# A nanobody against a DPANN cytidylate kinase

The binder covers a mostly helical surface of cytidylate kinase from the DPANN group of archaea. One stretch offers methionine, phenylalanine and leucine side chains, another mixes nonpolar and charged residues, and a loop tryptophan lies nearby. Every structure here is computed, and every statement about binding is inferred from those models rather than measured.

Target sequence: MYDKTIIIFGFSGSGKSTSANEVGKTLKLRVVHPSSILRNIIEKKEVDTKHTTHNEGFWESREGMKMFMDRLNEKVPPDVISDRIILREAEKGNVVIDSWSLPWIARKGIKIYLKADITTRAKRVAARDGISYESALNAVRIKDKETRRLFKKVYGFDIKMDLKVFDSIISTDGKSRKEVIGEIINVIGINKVSGKSHTL

Starting nanobody: QVQLVETGGGLVQAGGSLRLSCAASGNTFTFKYMGWFRQAPGKQRELVAAISSGGITDYADSVKGRFTISRDNTKGSVYLQMNSLKPEDTAVYYCAAVEIGGGGPALNYWGRGTQVTVSS

This is the structural model for those sequences.
Amino acid sequence: MYDKTIIIFGFSGSGKSTSANEVGKTLKLRVVHPSSILRNIIEKKEVDTKHTTHNEGFWESREGMKMFMDRLNEKVPPDVISDRIILREAEKGNVVIDSWSLPWIARKGIKIYLKADITTRAKRVAARDGISYESALNAVRIKDKETRRLFKKVYGFDIKMDLKVFDSIISTDGKSRKEVIGEIINVIGINKVSGKSHTL
Amino acid sequence: QVQLVETGGGLVQAGGSLRLSCAASGNTFTFKYMGWFRQAPGKQRELVAAISSGGITDYADSVKGRFTISRDNTKGSVYLQMNSLKPEDTAVYYCAAVEIGGGGPALNYWGRGTQVTVSS
């Protein structure tokens, strides 16, 4: 009935992709993952994304590697090309998008930050990737720092400090997936377009 | 700050060999991809060889059978063994690395390059 655009942001290990999938399922919204779009741009072919969503089997292939590495020389980074397509998907509405950049560059949407402590994120990454907690913590710390530097350089905003774009910041520490999804849905209900709330 | 540093370039006679090394300074991702590019005078920079964290490799046709890429994931380093060198291999060689983990944007890194000159 209403066209909704839900933008979920979070640092590595925050659960944003899982949350986007579950919110989309619960509210019957399309789900857009930027990694799936990037692959389609690079290959210009039909690709079965269901088999490569989180293990990234395509990115382990020689074909995926060659396609990515060949584009490393291009003046327009693949991430910028993805932003344009993802912005168009956001404008269509009826969508949940898990994105690092969209909170700051999209004009519309309910913008939700899934916040988690670095130790919580490291534990989740360690479990997900089958690596030690120490290795996961180190990787997460560096990813956070390098991504902040990249976004400041490319876009001019600080993804850790410039948080006023968000309609809500939801802590995921110590919460079940079900609890987090419930909080996201509550935020969506409060922030409906035209200022009216509807019982879901 | 993560930086890539190449070593091993230099002057070599045709038919000779060189081994390029590249290491990341600072802390170590396990980079998803690492590779070597080269740029000869007046030409576009081209991919020479790439290697994934899982050991999958790819080579430019012009270097197949002569060059071998390898990496050490523990050290975060990548190597290019260059055998049977030809004058047309003369170029600045650049190390590149890509991190694609954790649901964030890709992080791309370039080295400053090292000169390889093959004399006839």

Numbering runs sequentially along each chain, without an antibody scheme. Every replacement is in the binder and is made on the parent sequence, meaning the best design so far.

## Y33I and G104L

Y33 in CDR1 hydrogen-bonds to the backbone of target W59 and rests against target M65, F68 and M69. G104 in CDR3 only grazes target W100. With both replaced, predicted binding is down against the parent sequence. I33 keeps the methionines but loses F68 and the hydrogen bond, while L104 gains nothing. The missing ring and hydroxyl are a plausible cause, though neither replacement is tested alone.

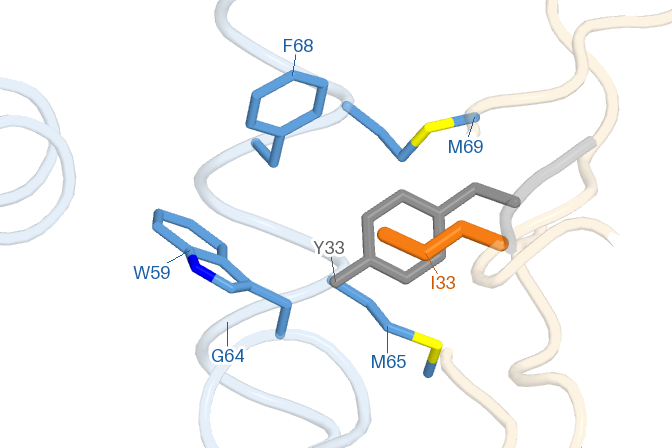
Y33I beside target W59, M65, F68 and M69, with the old side chain gray, the new one orange and the target's residues blue. In every panel, a dashed line is a polar contact in that particular model; the text follows the consensus of the predictions, so the two can differ.

## N27L and P105Y

N27 in CDR1 touches target I142, and P105 in CDR3 sits among target W100, T147, L150 and F151. Swap in leucine and tyrosine, and the model gives a weaker binder. L27 finds no steady partner. Y105 hydrogen-bonds to target D83 and Y155 but gives up W100 and T147. Either replacement could outweigh those new bonds.

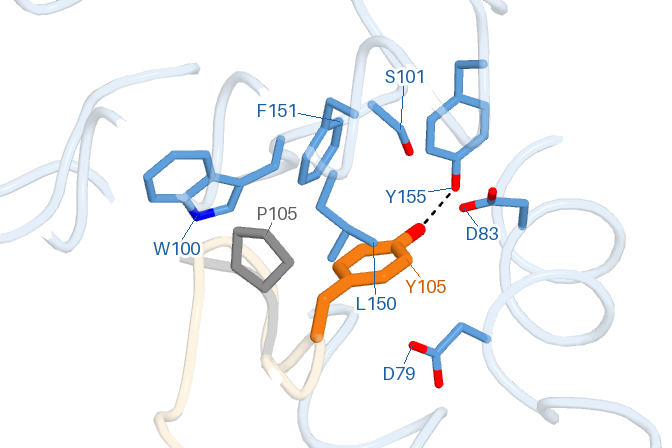
P105Y with target D79, D83, W100, L150, F151 and Y155.

## K32L and L107A

K32 in CDR1 forms a salt bridge with target E60, while L107 in CDR3 lies against target K143, E146 and L150. This variant is predicted to reduce affinity sharply. The model cannot place the binder reliably, so there are no new contacts to read. Removing a charge pair and a nonpolar contact together may be too much.

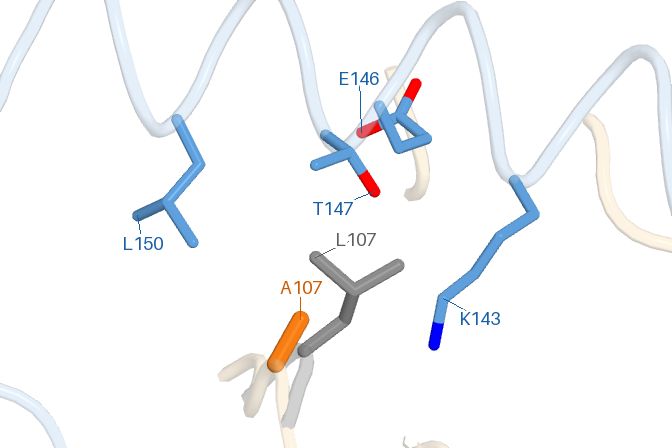
L107A near target K143, E146, T147 and L150, with the variant laid onto the earlier pose.

## P105A

This replacement alone trims the proline that touches target W100, T147, L150 and F151. Computed binding falls relative to the parent sequence. Alanine only brushes L150 and F151, and the backbone hydrogen bond from binder G101 to target K143 disappears. Proline probably both fills space and restrains the loop.

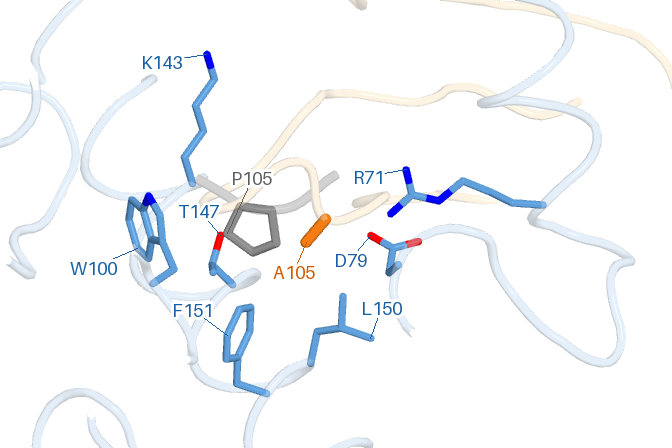
P105A with target W100, T147, L150 and F151.

## G104N and Y109H

In CDR3, G104 has little contact with the target, whereas Y109 hydrogen-bonds to target E146. With asparagine and histidine, the nanobody is expected to bind more weakly. It settles in a different position, the Y109 bond is gone, and neither new side chain makes much contact. Histidine may be too short to reach E146, or the loop may need glycine's flexibility.

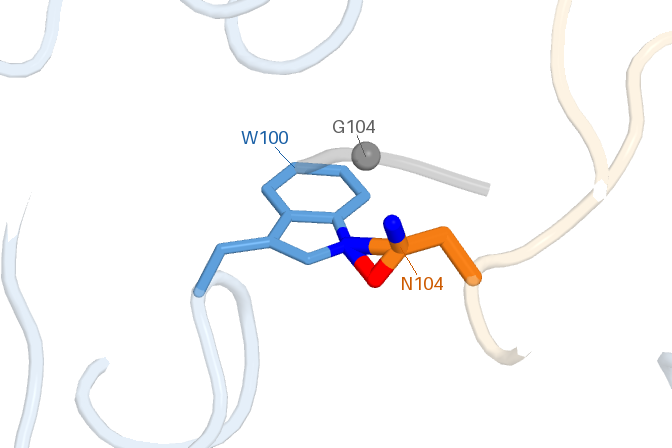
G104N near target W100, with the old binder laid onto the new pose.

## A96D and G101R

A96, at the base of CDR3, lies at the fringe of target M69 and L72, and the backbone of G101 bonds to target K143. The pair causes a large loss of predicted affinity, and no trustworthy complex emerges. Aspartate beside nonpolar residues would be costly, as might arginine near a lysine, but the two effects cannot be separated.

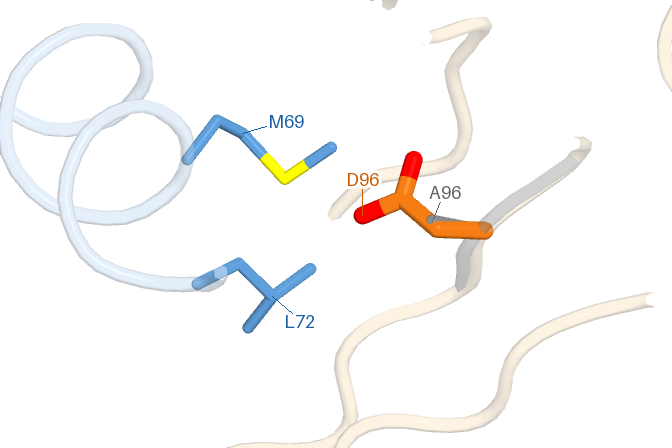
A96D near target M69 and L72, with the variant laid onto the earlier pose.

## G102D and G103W

In CDR3, G102 skims target S12, W100 and R128, and the G103 backbone hydrogen-bonds to target K16 and W100. Modelled binding is down with these replacements. The binder repositions, with D102 pairing with target K143 and W103 meeting target W100, T147, F151 and Y155. The backbone bonds at 103 are lost, perhaps because tryptophan cannot fit where glycine sat.

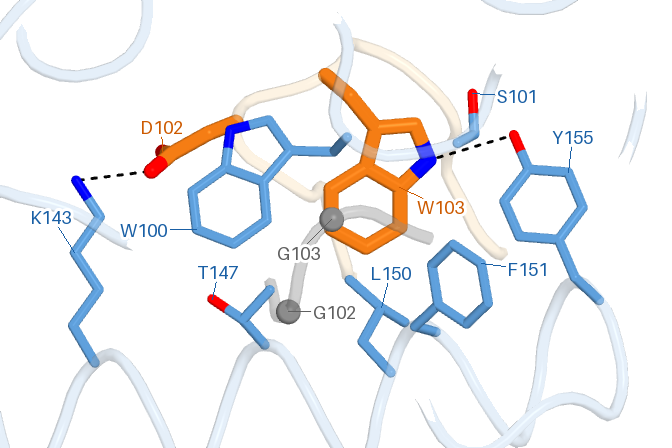
G103W and G102D with target W100, K143, T147, F151 and Y155, the old binder laid onto the new pose.

## P105G

Here the proline ring, which contacts target W100, T147, L150 and F151, is removed entirely. The result is a much weaker binder in the prediction. G105 makes only glancing contact with target F68, D79 and L150. The loss exceeds that with alanine, consistent with an emptier pocket and a looser loop.

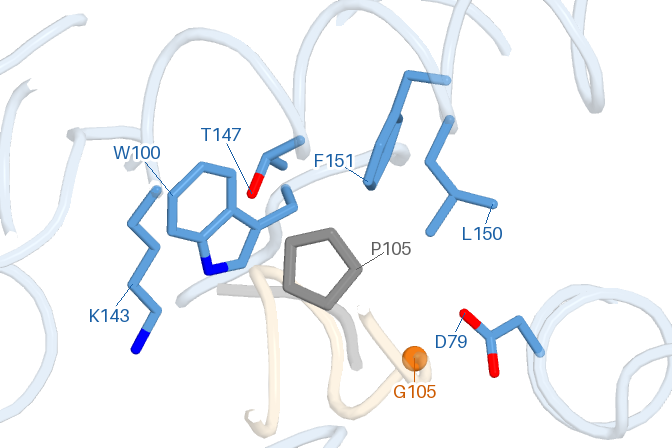
P105G with target D79, W100, T147, L150 and F151.

## Y33W

Y33, with its bond to the target W59 backbone and its contacts with M65, F68 and M69, becomes a larger aromatic. The replacement is computed to reduce affinity. W33 keeps the hydrogen bond and touches W59 and M65, but leaves F68 and M69. Isoleucine also lost F68, suggesting that tyrosine's shape suits this patch.

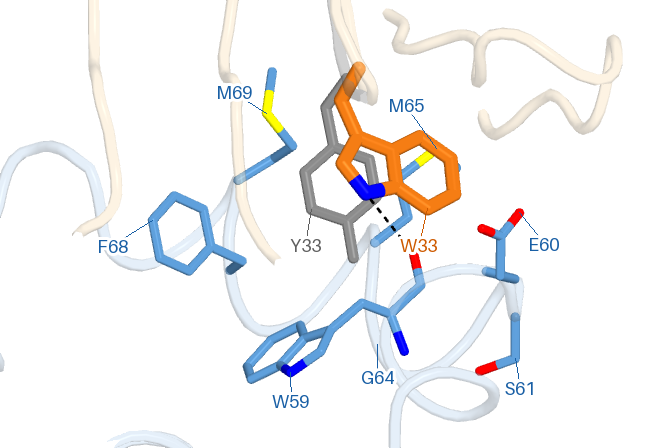
Y33W with target W59, M65, F68 and M69.

## N27D

N27, which rests on target I142, becomes an acid of nearly the same shape. Predicted binding is up, and this variant becomes the parent sequence. D27 still touches I142, so the contacts do not explain the gain. Attraction to the lysines and arginines of that target helix is one possibility.

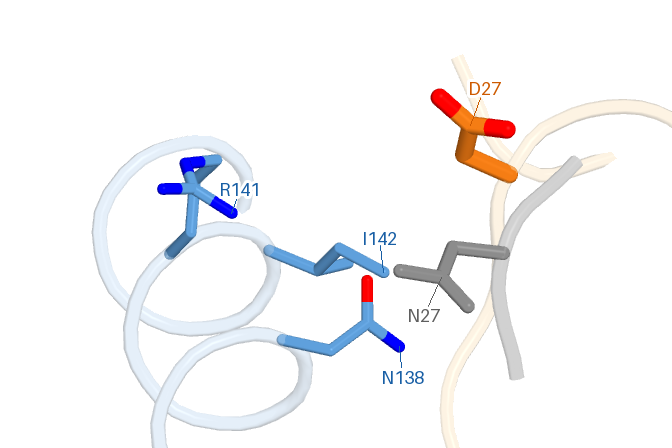
N27D with target N138, R141 and I142.

## G103R

G103 bonds through its backbone to target K16 and W100. Put arginine there and the modelled binder is weaker. R103 keeps the W100 bond and reaches target S17 and H54, but loses K16 and brings its positive charge close to target R128. Repulsion may contribute, although neutral tryptophan also accompanied a loss, so bulk could be the shared problem.

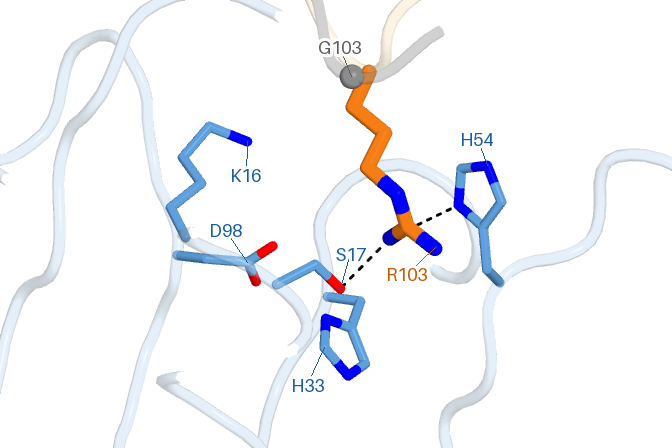
G103R with target K16, S17, H33, H54 and D98.

## K32N and P105G

K32 pairs with target E60, and P105 fills the space beside target L150 and F151. Replacing both greatly reduces computed affinity. The binder moves, N32 makes a backbone hydrogen bond with target E146, and G105 is left with almost no contact. P105G was already very costly alone, so this says little about position 32.

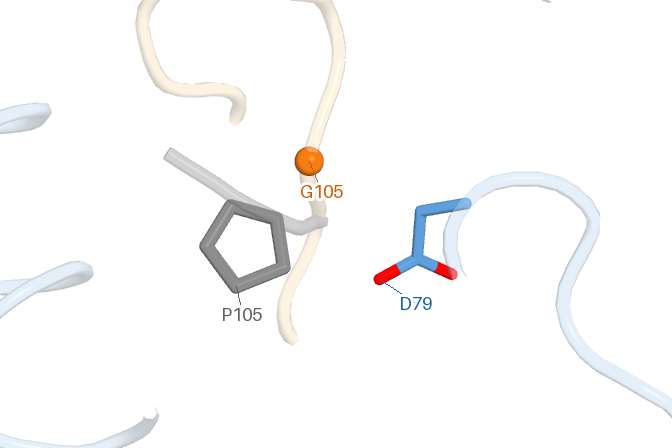
P105G near target D79, with the old binder laid onto the new pose.

## G101L and P105W

G101 offers a backbone bond to target K143, while P105 contacts target W100, T147, L150 and F151. Predicted binding rises, and both replacements are carried forward. L101 trades K143 for contact with target W100 and T147, including a backbone bond to W100. W105 spreads across target D79, V80, D83, W100, L150, F151, V154 and Y155, and hydrogen-bonds to D83.

Tryptophan seems suited to this largely nonpolar pocket with an acidic edge, since its broad ring also carries a hydrogen-bond donor. Unlike tyrosine, it keeps contact with target W100. Still, L101 may share the credit.

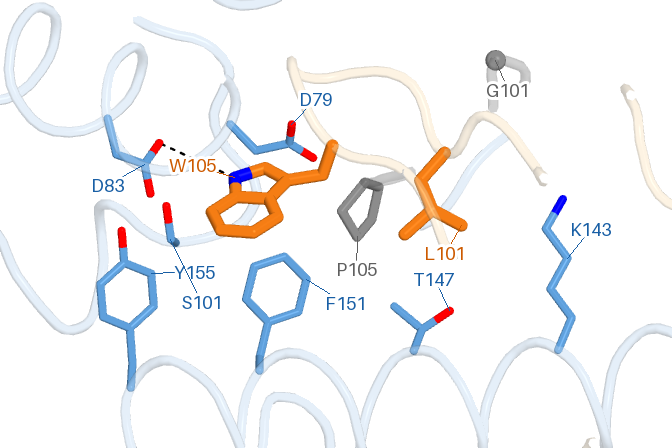
P105W and G101L with target D79, D83, K143, T147, F151 and Y155.

## F29Y and L101W

F29 in CDR1 lies on target A139, I142 and K143, and L101 sits against target W100 and T147. Enlarge both and the nanobody is expected to bind far more weakly. Y29 keeps the same partners. W101 touches target S12, W100 and K143 and bonds to T147, but the backbone bond to W100 goes, and binder W105 loses target V154. Crowding in CDR3 is plausible, although these modest changes hardly explain so large a drop.

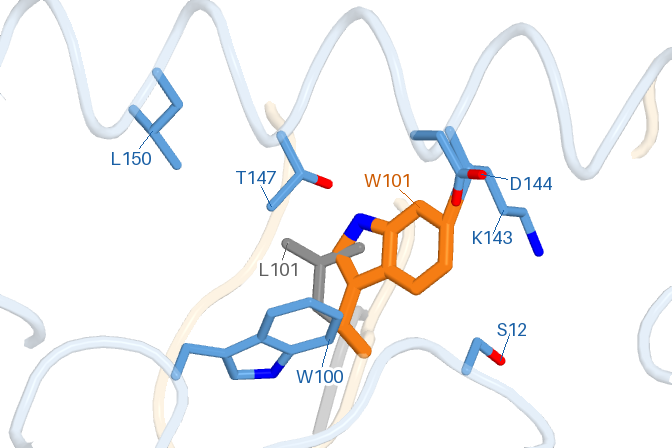
L101W with target S12, W100, K143 and T147.

## I56K and W105G

I56 in CDR2 leans on target R62, and W105 occupies the pocket around target F151. This variant is strongly affinity-reducing in the model. The binder is displaced, K56 leaves R62, and G105 retains only slight contacts. The emptied pocket fits the earlier glycine results, though lysine beside an arginine may add to the cost.

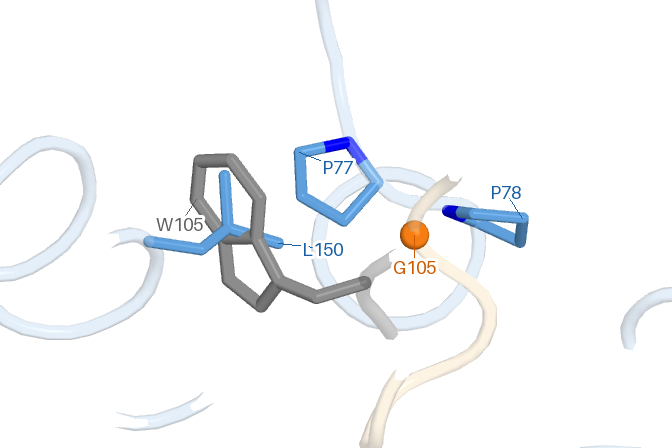
W105G near target P77, P78 and L150, with the old binder laid onto the new pose.

## D58E and N108V

D58 in CDR2 contacts target R62 and K66, while N108 in CDR3 bonds to target R71 and touches L72. Predicted binding is about level with the parent sequence, which is retained. E58 adds a salt bridge to R62, and V108 keeps L72 but loses the R71 bond. The changes may cancel, or both may matter little.

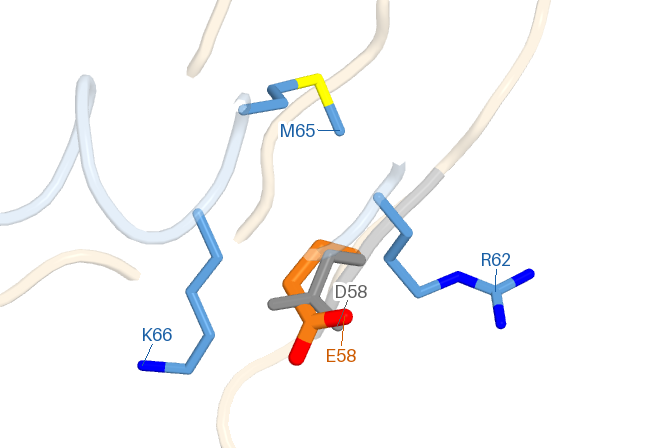
D58E with target R62, M65 and K66.

## S53N and G102D

S53 in CDR2 has no lasting target contact, and G102 bonds through its backbone to target W100. With asparagine and aspartate, the model gives a stronger binder, which becomes the parent sequence. N53 stays out of contact. D102 keeps the W100 bond and adds a backbone bond to target K16 and a salt bridge to R128, although binder L101 loses some contacts.

An acid suits this basic site and is the likelier source of the gain, but it is not isolated. Alongside G103W, the same aspartate paired with target K143 instead, so its value probably depends on the surrounding loop.

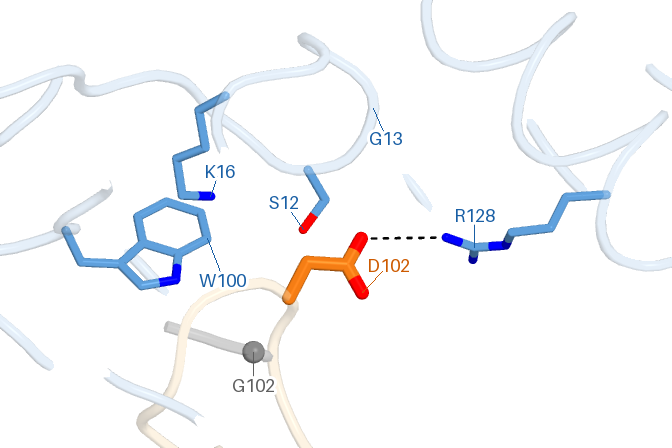
G102D with target S12, G13, K16, W100 and R128.

## D102G and W105G

D102 engages target K16, W100 and R128, and W105 fills the pocket between target D83 and F151. Turning both into glycine greatly lowers predicted affinity. G102 keeps only the W100 bond, and G105 scarcely reaches target D79. Losing the salt bridge and the pocket contacts together likely accounts for the drop.

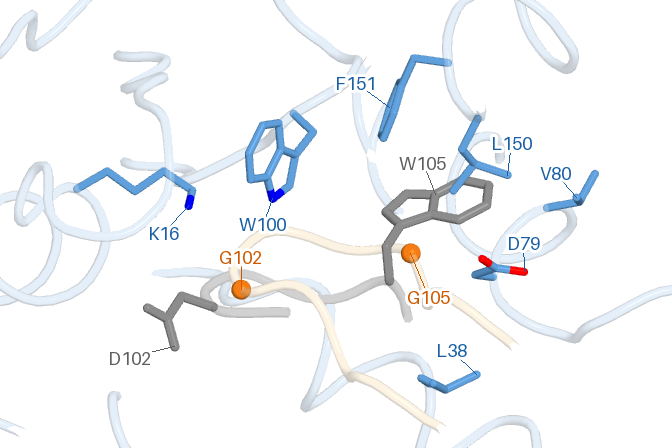
W105G and D102G with target K16, D79, V80, W100, L150 and F151.

## The resulting design

The best design overall carries N27D, S53N, G101L, G102D and P105W. Its interface is modelled with confidence, and it is predicted to bind far better than the starting nanobody.

Final sequence: QVQLVETGGGLVQAGGSLRLSCAASGDTFTFKYMGWFRQAPGKQRELVAAISNGGITDYADSVKGRFTISRDNTKGSVYLQMNSLKPEDTAVYYCAAVEILDGGWALNYWGRGTQVTVSS

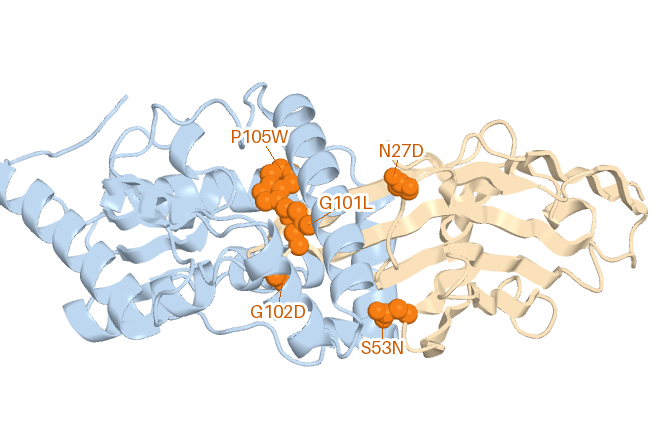
The final complex, with the target pale blue, the binder pale orange and side chains that differ from the start as orange spheres.

## What this target wants from a binder

The predictions favor a filled pocket at binder position 105. The best design uses tryptophan, which covers target W100, L150, F151 and Y155 and bonds to D83. Nearby, they favor leucine at 101 against target W100, aspartate at 102 facing target K16 and R128, and glycine at 103, although the gains at 101, 102 and 105 all come from paired replacements.

In CDR1, the models prefer tyrosine at 33, spanning the target W59 backbone and F68, and aspartate over asparagine at 27. On weaker evidence, they favor keeping binder K32 for target E60, L107 for target L150, and Y109 for target E146. Binder positions 58 and 108 appear more tolerant.

The clearest things to avoid are glycine or alanine at 105 and arginine at 103. Tryptophan at 101 or 103 and a charge beside target M69 and L72 are also suspect. New contacts alone do not ensure better predicted binding, particularly when they displace the binder or cost it existing backbone hydrogen bonds.